# Reading a minibinder's interface with a polyketide cyclase/dehydrase

The surface this binder covers on its target, a polyketide cyclase/dehydrase, includes exposed leucines and prolines beside helices bearing arginine and lysine. The binder has 91 residues and three helices.

Target sequence: MSVDAVTRLRLLAAGLHTTLYVEERLELPYDKVWAVASDLAGELPHLVPLLREFRVPSGDADRKRALAVGPLGCRSAFDVRLAPGWCLMQSRLVVGGMAAVPEGDGTRFAMLGAARPAALRPVQWAYGLGGRRGRAFIRKVALRAALRP

Starting binder: HTTIEDILKWLEAEAEEKYKKVEEAKANAKAPDAKVKKEEALENSETYLNIVEVLIFLPPFIPEINTKDVKSRLKKLQKQFKDIIKQLKAV

Structure prediction before any mutation:
Amino acid sequence: MSVDAVTRLRLLAAGLHTTLYVEERLELPYDKVWAVASDLAGELPHLVPLLREFRVPSGDADRKRALAVGPLGCRSAFDVRLAPGWCLMQSRLVVGGMAAVPEGDGTRFAMLGAARPAALRPVQWAYGLGGRRGRAFIRKVALRAALRP
Amino acid sequence: HTTIEDILKWLEAEAEEKYKKVEEAKANAKAPDAKVKKEEALENSETYLNIVEVLIFLPPFIPEINTKDVKSRLKKLQKQFKDIIKQLKAV
């Protein structure tokens, strides 16, 4: 029995001990939702605060090395895995992820964020409480998906 | 080398930019993308407010930023981002 992408992300979030995991049903077709989420270079700067640019190499490899550009000249390299309904992005300091599956005529969508260094776990825990940041991310995905033709 | 002055100048510039976004949101409240632009501006402003509020708690533990100028500018920035958020919510 295969485990769907959202269940897989939920299990990963539990293993990372992060409170920045949110999962919601979106009343939008899967293809529109995932078109937004998977367009990392075009959409992540609109979805992630402080992200100025996300440079992804061209090609169809499911593993890529991307460059995140932030304010004040900050740069960070990410190892990116992107497949239908699944995205995992990792740097030295953070893990980010998204998953989506069709659910009837809508979409079940999830996201996670986690700090990798153990010293940052208290900040990660406090940042994730209440789910506000994750819900804002998913709301923006939905709003942008609704605008797609 | 990023300094506290660089961070403060960056945040001050972002506050001015977000005041412009408030005026744009008021002027374009009926545009098809008004909701998405408002949500993006709100989340960005809340993120800047969180950064400012963390920085307000740090000076006692980091002597080089524990000056009257740094604390005054952070308090002004806090008030500015709170005001920006309030105005965006009212649009």

Every structure and binding outcome here comes from computation, and none from measurement. Each candidate mutates the binder, starting from the best design so far, and is compared with that design.

## The binder's periphery

Ala29Lys + Pro32Lys + Phe61Tyr + Ile84Val alters two loop positions and one each in helices 2 and 3. Pro32 grazes the target's Leu147, while the others make no lasting contact. With these mutations, is predicted binding tightened or loosened?

Result: Loosened, by the look of it. The candidate has no reliable placement on the target. The sparse original contacts do not explain why, and no single mutation can be blamed.

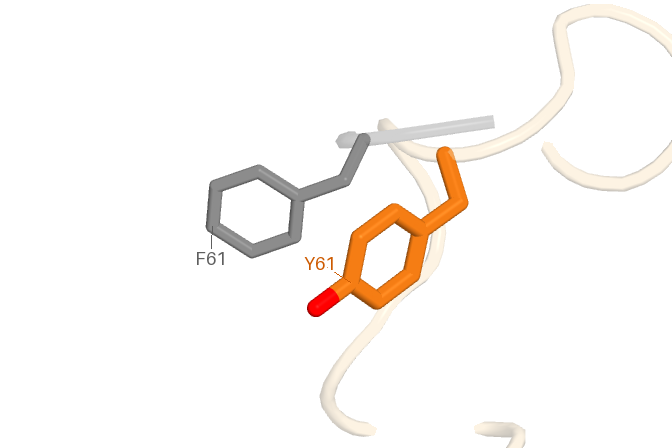
Phe61Tyr is overlaid on the earlier pose with no target residue near enough to draw; close-ups show old side chains in gray, new ones in orange and target residues in blue. Dashes in these pictures mark polar contacts in a single prediction; some don't hold up in repeat predictions, and the text doesn't count them.

## The contact face and its neighboring loop

Thr47, in binder helix 2, rests against the target's Pro49 and Leu50 and hydrogen-bonds to its Arg133. Is Thr47Tyr a predicted improvement over the starting design?

Result: No, it is a long step backward, leaving the bound arrangement uncertain. A tyrosine ring is probably too bulky for the space threonine occupies.

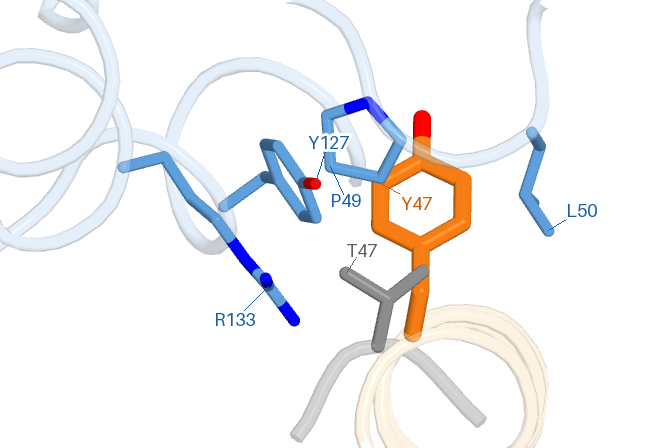
Thr47Tyr is shown with target residues Pro49, Leu50, Tyr127 and Arg133.

One turn earlier, the binder's Glu43 lies against the target's Pro49 and forms a salt bridge with its Lys140. Is it correct to say that Glu43Arg outperforms the start in predicted binding?

Result: Incorrect; it underperforms badly, and no convincing complex emerges. A long, positive side chain is plausibly repelled by the target's Lys140 and nearby arginines.

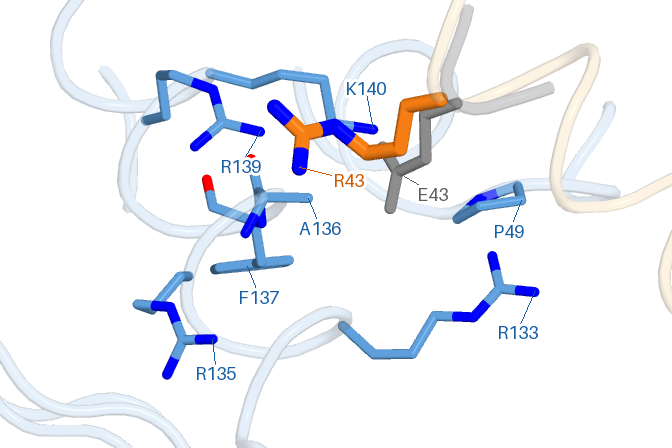
Glu43Arg is laid onto the earlier pose among target residues including Pro49, Arg133, Arg139 and Lys140.

Consider Val36Glu, at a helix 2 position that nestles against the target's Leu143, Arg144 and Leu147. Does it raise, lower or preserve computed binding?

Result: It lowers it sharply, and the binder cannot be placed with confidence. Despite the nearby arginine, putting a carboxylate against leucines likely costs too much, since charged groups give up water reluctantly.

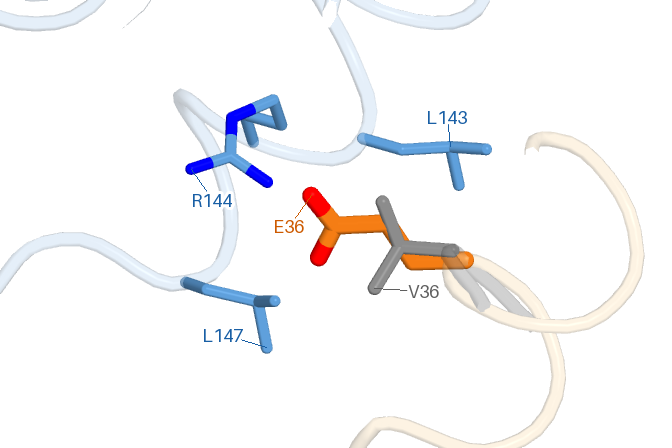
Val36Glu is superimposed on the earlier pose beside target residues Leu143, Arg144 and Leu147.

Now take Trp10Glu + Thr47Ser + Tyr48Leu + Gln87Arg. Trp10, in helix 1, covers the target's Leu50, Pro71 and Leu72. The binder's Thr47 and Tyr48 also meet that Leu50, while Gln87 in helix 3 has no regular partner. Is modelled binding tightened or loosened?

Result: Greatly loosened, it appears, with no dependable pose. Several contacts around the target's Leu50 may suffer at once, but this candidate cannot separate their effects.

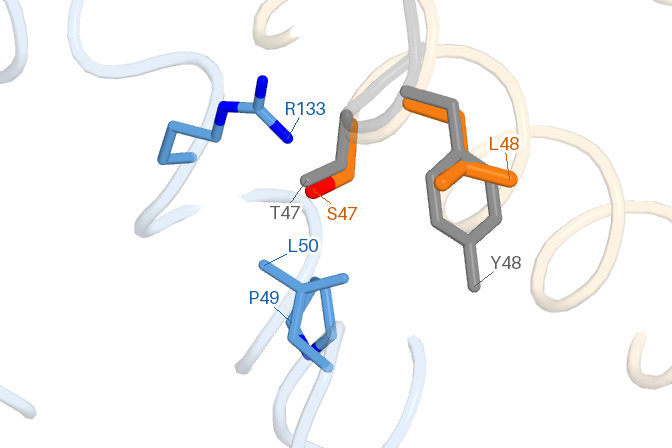
Thr47Ser + Tyr48Leu is overlaid on the earlier pose with target residues Pro49, Leu50 and Arg133.

Back in the binder's loop, Pro32 only brushes the target's Leu147. Is Pro32Phe expected to improve on the start?

Result: No, it is a step backward, and its contacts are uncertain. Both candidates that replace this proline fare worse, so its rigid ring may help shape the loop.

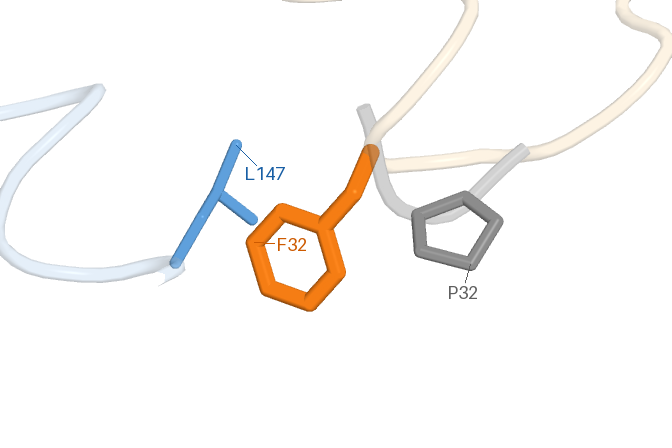
Pro32Phe is laid onto the earlier pose near the target's Leu147.

Thr47Ser, taken alone, keeps a hydroxyl where the binder meets the target's Arg133 but removes a methyl group beside the target's Pro49 and Leu50. Can we say it outperforms the start in computed binding?

Result: We cannot; it falls far short and yields no trustworthy placement. With tyrosine also disfavored, the site seems to need a close fit that a hydroxyl alone does not supply.

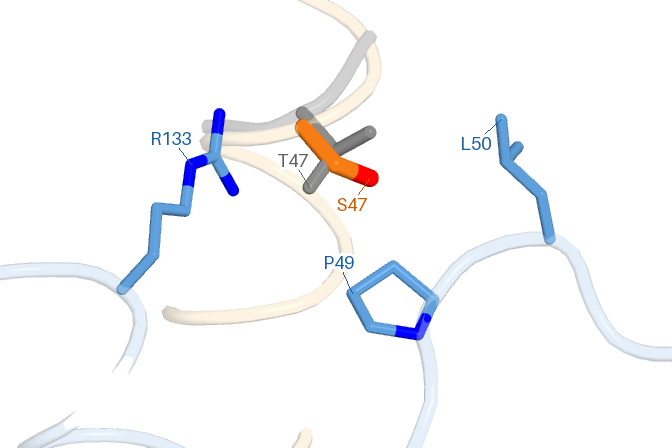
Thr47Ser is superimposed on the earlier pose with target residues Pro49, Leu50 and Arg133.

Consider Trp10Ile, which swaps the broad ring lying on the target's Leu50, Pro71 and Leu72 for a smaller nonpolar group. Does it raise, lower or preserve predicted binding?

Result: It lowers it steeply, and the pose becomes doubtful. Being hydrophobic is apparently not enough, as isoleucine probably cannot span the same patch.

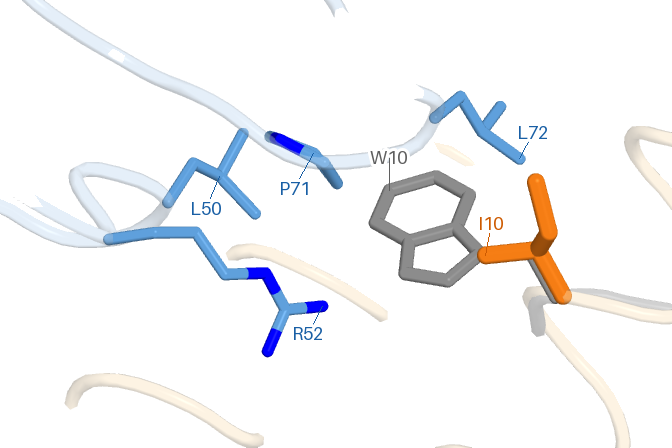
Trp10Ile is overlaid on the earlier pose with target residues Leu50, Arg52, Pro71 and Leu72.

Glu39, in binder helix 2, makes a salt bridge with the target's Arg139 and also leans on its Lys140 and Leu143. With Glu39Ala, is predicted binding tightened or loosened?

Result: Tightened, by the look of it, and this becomes the best design so far. Ala39 only skims those residues, so the contacts do not explain the gain. Perhaps alanine's preference for helices outweighs a salt bridge, which often contributes little when exposed to water.

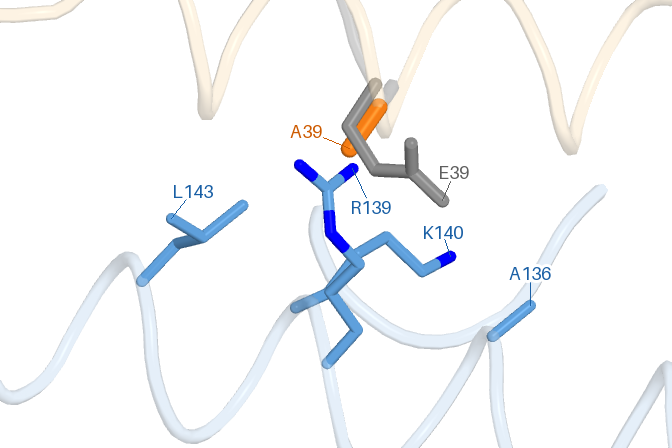
Glu39Ala is shown with target residues Ala136, Arg139, Lys140 and Leu143.

With Ala39 carried forward, return to the tryptophan covering the target's Leu50, Pro71 and Leu72. Is Trp10Glu a predicted improvement over the best design so far?

Result: No, it is a major setback, with no credible bound arrangement. Glutamate presumably both forfeits the ring's packing and brings charge to a nonpolar patch.

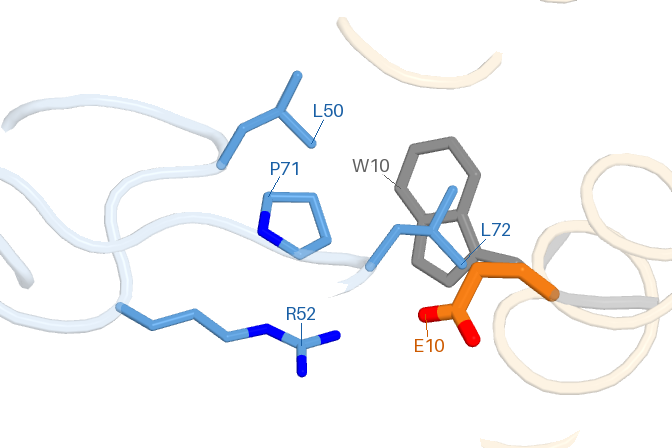
Trp10Glu is laid onto the earlier pose with target residues Leu50, Arg52, Pro71 and Leu72.

## Helix 2 against the target's helices

Farther along helix 2, the binder's Asn50 makes only glancing contact with the target's Arg133. Is it correct to say that Asn50Phe outperforms the best design so far in modelled binding?

Result: Correct; it does, and Phe50 is kept alongside Ala39. The ring settles onto the target's Val123, Ala126 and Tyr127, likely burying nonpolar surface that asparagine leaves unused.

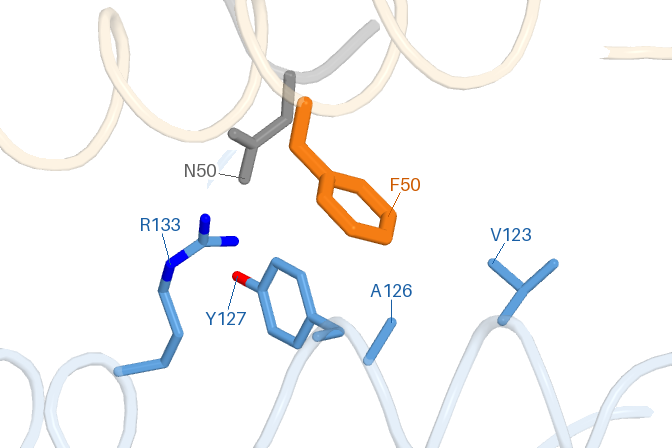
Asn50Phe is shown with target residues Val123, Ala126, Tyr127 and Arg133.

Consider Phe50Tyr, which adds a hydroxyl to the ring resting on the target's Val123, Ala126 and Tyr127. Does it raise, lower or preserve expected binding?

Result: It lowers it greatly. Tyr50 still meets the target's Val123 and Tyr127 and hydrogen-bonds to its Gln124, but the binder shifts. Binder Glu46 gains a salt bridge to target Arg133, and binder Val54 reaches target Leu120. Meanwhile, binder Trp10 loses target Leu50, and binder Val36 loses target Leu143 and Arg144. Accommodating the hydroxyl seems to cost more valuable packing elsewhere.

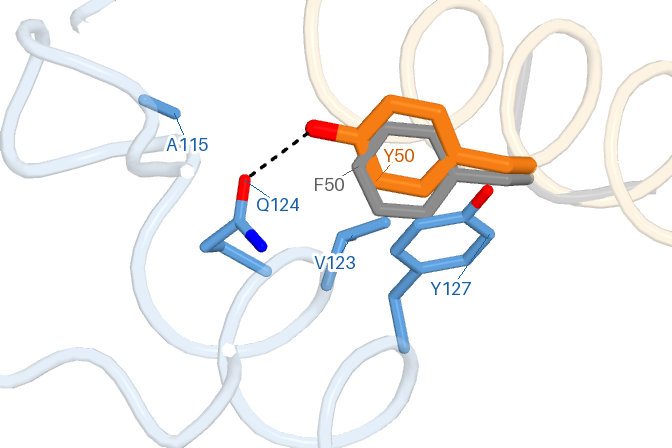
Phe50Tyr is shown, with the old binder laid onto the new pose, beside target residues Ala115, Val123, Gln124 and Tyr127.

The binder's Ala39 now lightly touches the target's Lys140 and Leu143. With Ala39Tyr, is computed binding tightened or loosened?

Result: Loosened, it seems, even though Tyr39 presses on the target's Arg139 and Leu143 and binder Glu46 pairs with target Arg133. The added contacts do not account for the decline. Since alanine beats both glutamate and tyrosine, a small, helix-favoring residue may suit this position.

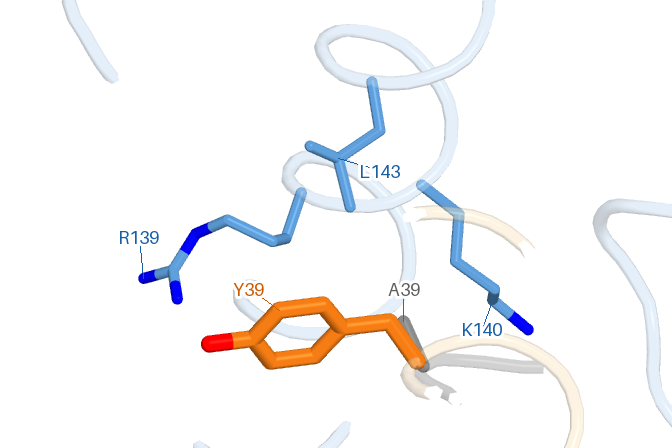
Ala39Tyr is shown with target residues Arg139, Lys140 and Leu143.

A turn away, the binder's Val36 still sits against the target's Leu143, Arg144 and Leu147. Is Val36Phe a predicted improvement over the best design so far?

Result: Yes, an improvement, and it is carried forward. On the target, Phe36 keeps Leu143 and Arg144, gives up Leu147, and adds His46 and Lys140. Binder Glu40 trades its salt bridge with target Arg144 for a hydrogen bond to target His46. The binder's Glu46 also pairs with target Arg133, and its Thr47 meets target Tyr127. The ring probably suits the leucine and the hydrocarbon stems of lysine and arginine, consistent with glutamate's poor showing here.

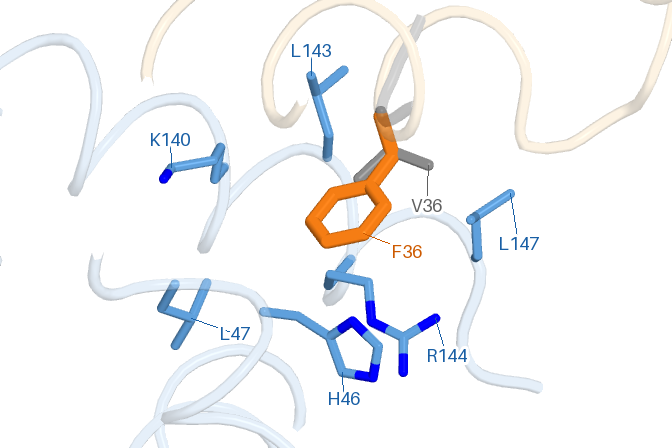
Val36Phe is shown with target residues His46, Leu47, Lys140, Leu143, Arg144 and Leu147.

## Around the target's Leu50 and Leu72

Tyr48, in binder helix 2, lies against the target's Leu50. Is it fair to say that Tyr48Leu outperforms the best design so far in predicted binding?

Result: No; performance is on par, and tyrosine stays. Leu48 keeps the contact with target Leu50, while binder Asn44 gains a hydrogen bond to that residue's backbone and binder Ile51 loses touch with it. Either side chain apparently offers enough nonpolar surface.

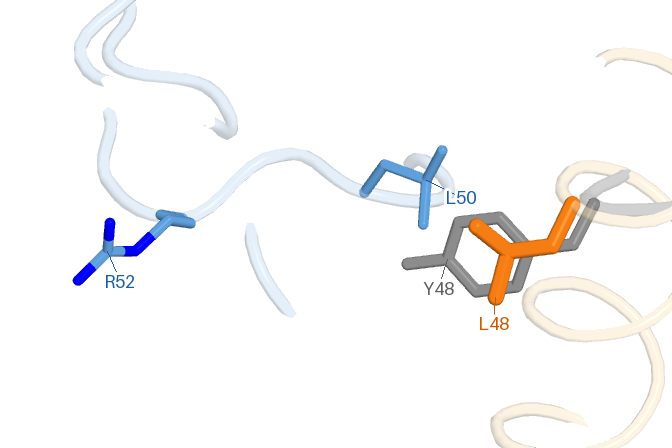
Tyr48Leu is shown with target residues Leu50 and Arg52.

Consider Thr2Ile + Glu43Gly + Tyr48Leu + Pro59Ala. Thr2, in the binder's opening loop, grazes target Leu72. In helix 2, Glu43 touches the target's Pro49 and Ala136 and pairs with its Lys140, Tyr48 meets target Leu50, and Pro59 has no persistent contact. Does the combination raise, lower or preserve modelled binding?

Result: It raises it, and all four mutations are kept. Ile2 rests on target Leu72, Gly43 just brushes target Pro49, Leu48 holds target Leu50, and Ala59 remains without a steady partner. Binder Ala39 closes onto target Lys140, while binder Asn44 lies against target Leu50 and hydrogen-bonds to its backbone. The binder's Glu14 loses its salt bridge to target Arg52, and its Ile51 leaves target Leu50.

Better packing at position 2, a closer approach at 43 or a more regular helix at 59 could each help. Only Tyr48Leu has been tried alone, with a neutral outcome, so no one mutation earns the credit.

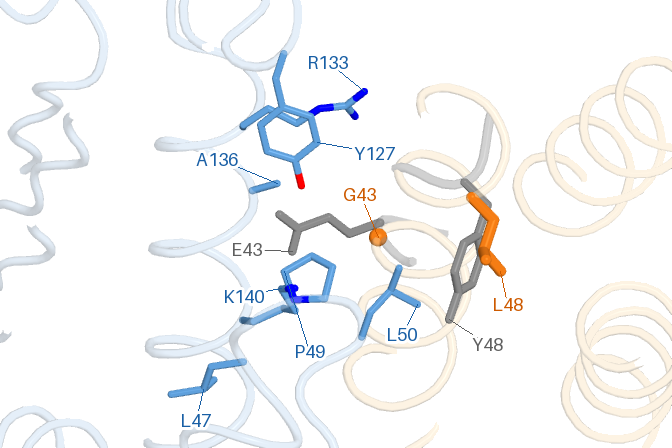
Glu43Gly + Tyr48Leu is shown among target residues including Pro49, Leu50, Ala136 and Lys140.

Ile7, in binder helix 1, scarcely reaches the target's Leu72. With Ile7Ala, is predicted binding tightened or loosened?

Result: Seemingly neither, so isoleucine stays. Alanine makes the same faint contact, suggesting that this side chain contributes little to the interface.

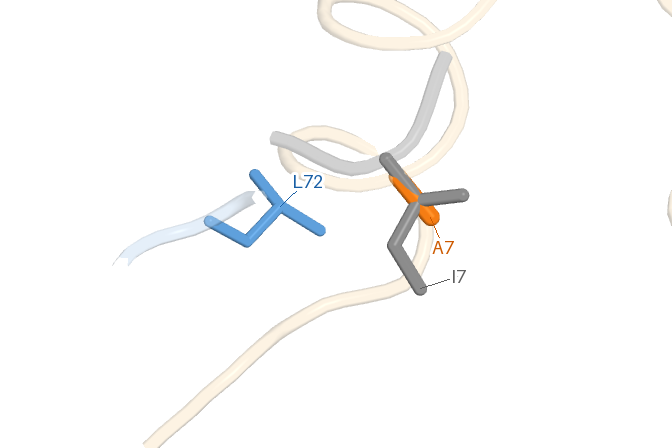
Ile7Ala is shown beside the target's Leu72.

## The whole interface

The best design overall carries Thr2Ile + Val36Phe + Glu39Ala + Glu43Gly + Tyr48Leu + Asn50Phe + Pro59Ala. It is predicted to bind far better than the start, with a confidently modelled interface.

Final binder: HITIEDILKWLEAEAEEKYKKVEEAKANAKAPDAKFKKAEALGNSETLLFIVEVLIFLAPFIPEINTKDVKSRLKKLQKQFKDIIKQLKAV

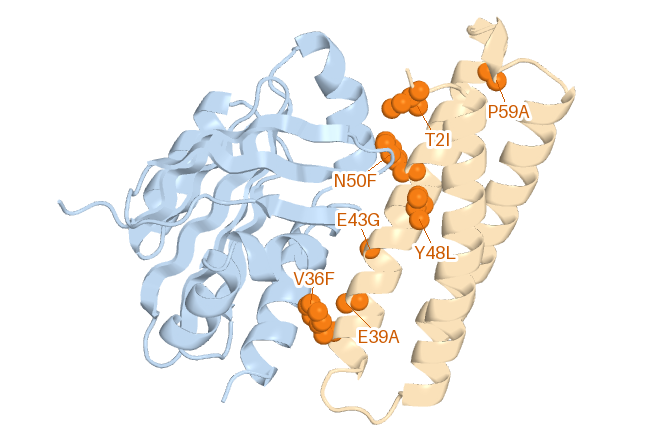
The final complex shows the target in pale blue and the binder in pale orange, with side chains that differ from the start as orange spheres.

What, then, does this target want? The predictions favor aromatic side chains at three binder positions: Trp10 over the target's Leu50, Pro71 and Leu72; Phe36 among its His46, Lys140, Leu143 and Arg144; and Phe50 on its Val123, Ala126 and Tyr127. Between them, they favor a snug threonine at binder position 47 and a small alanine at 39, and accept leucine or tyrosine at 48. The binder's Ile2, Gly43 and Ala59 are supported only in combination. Its Glu40, Asn44 and Glu46 add polar links to the target's His46, Leu50 backbone and Arg133, respectively, though none is tested by mutation.

On the binder, the predictions argue against shrinking Trp10, resizing Thr47, replacing Pro32, or placing glutamate at 10 or 36, arginine at 43, or tyrosine at 39 or 50. For all the positive charge on this target surface, they favor well-fitted nonpolar packing more consistently than they favor salt bridges.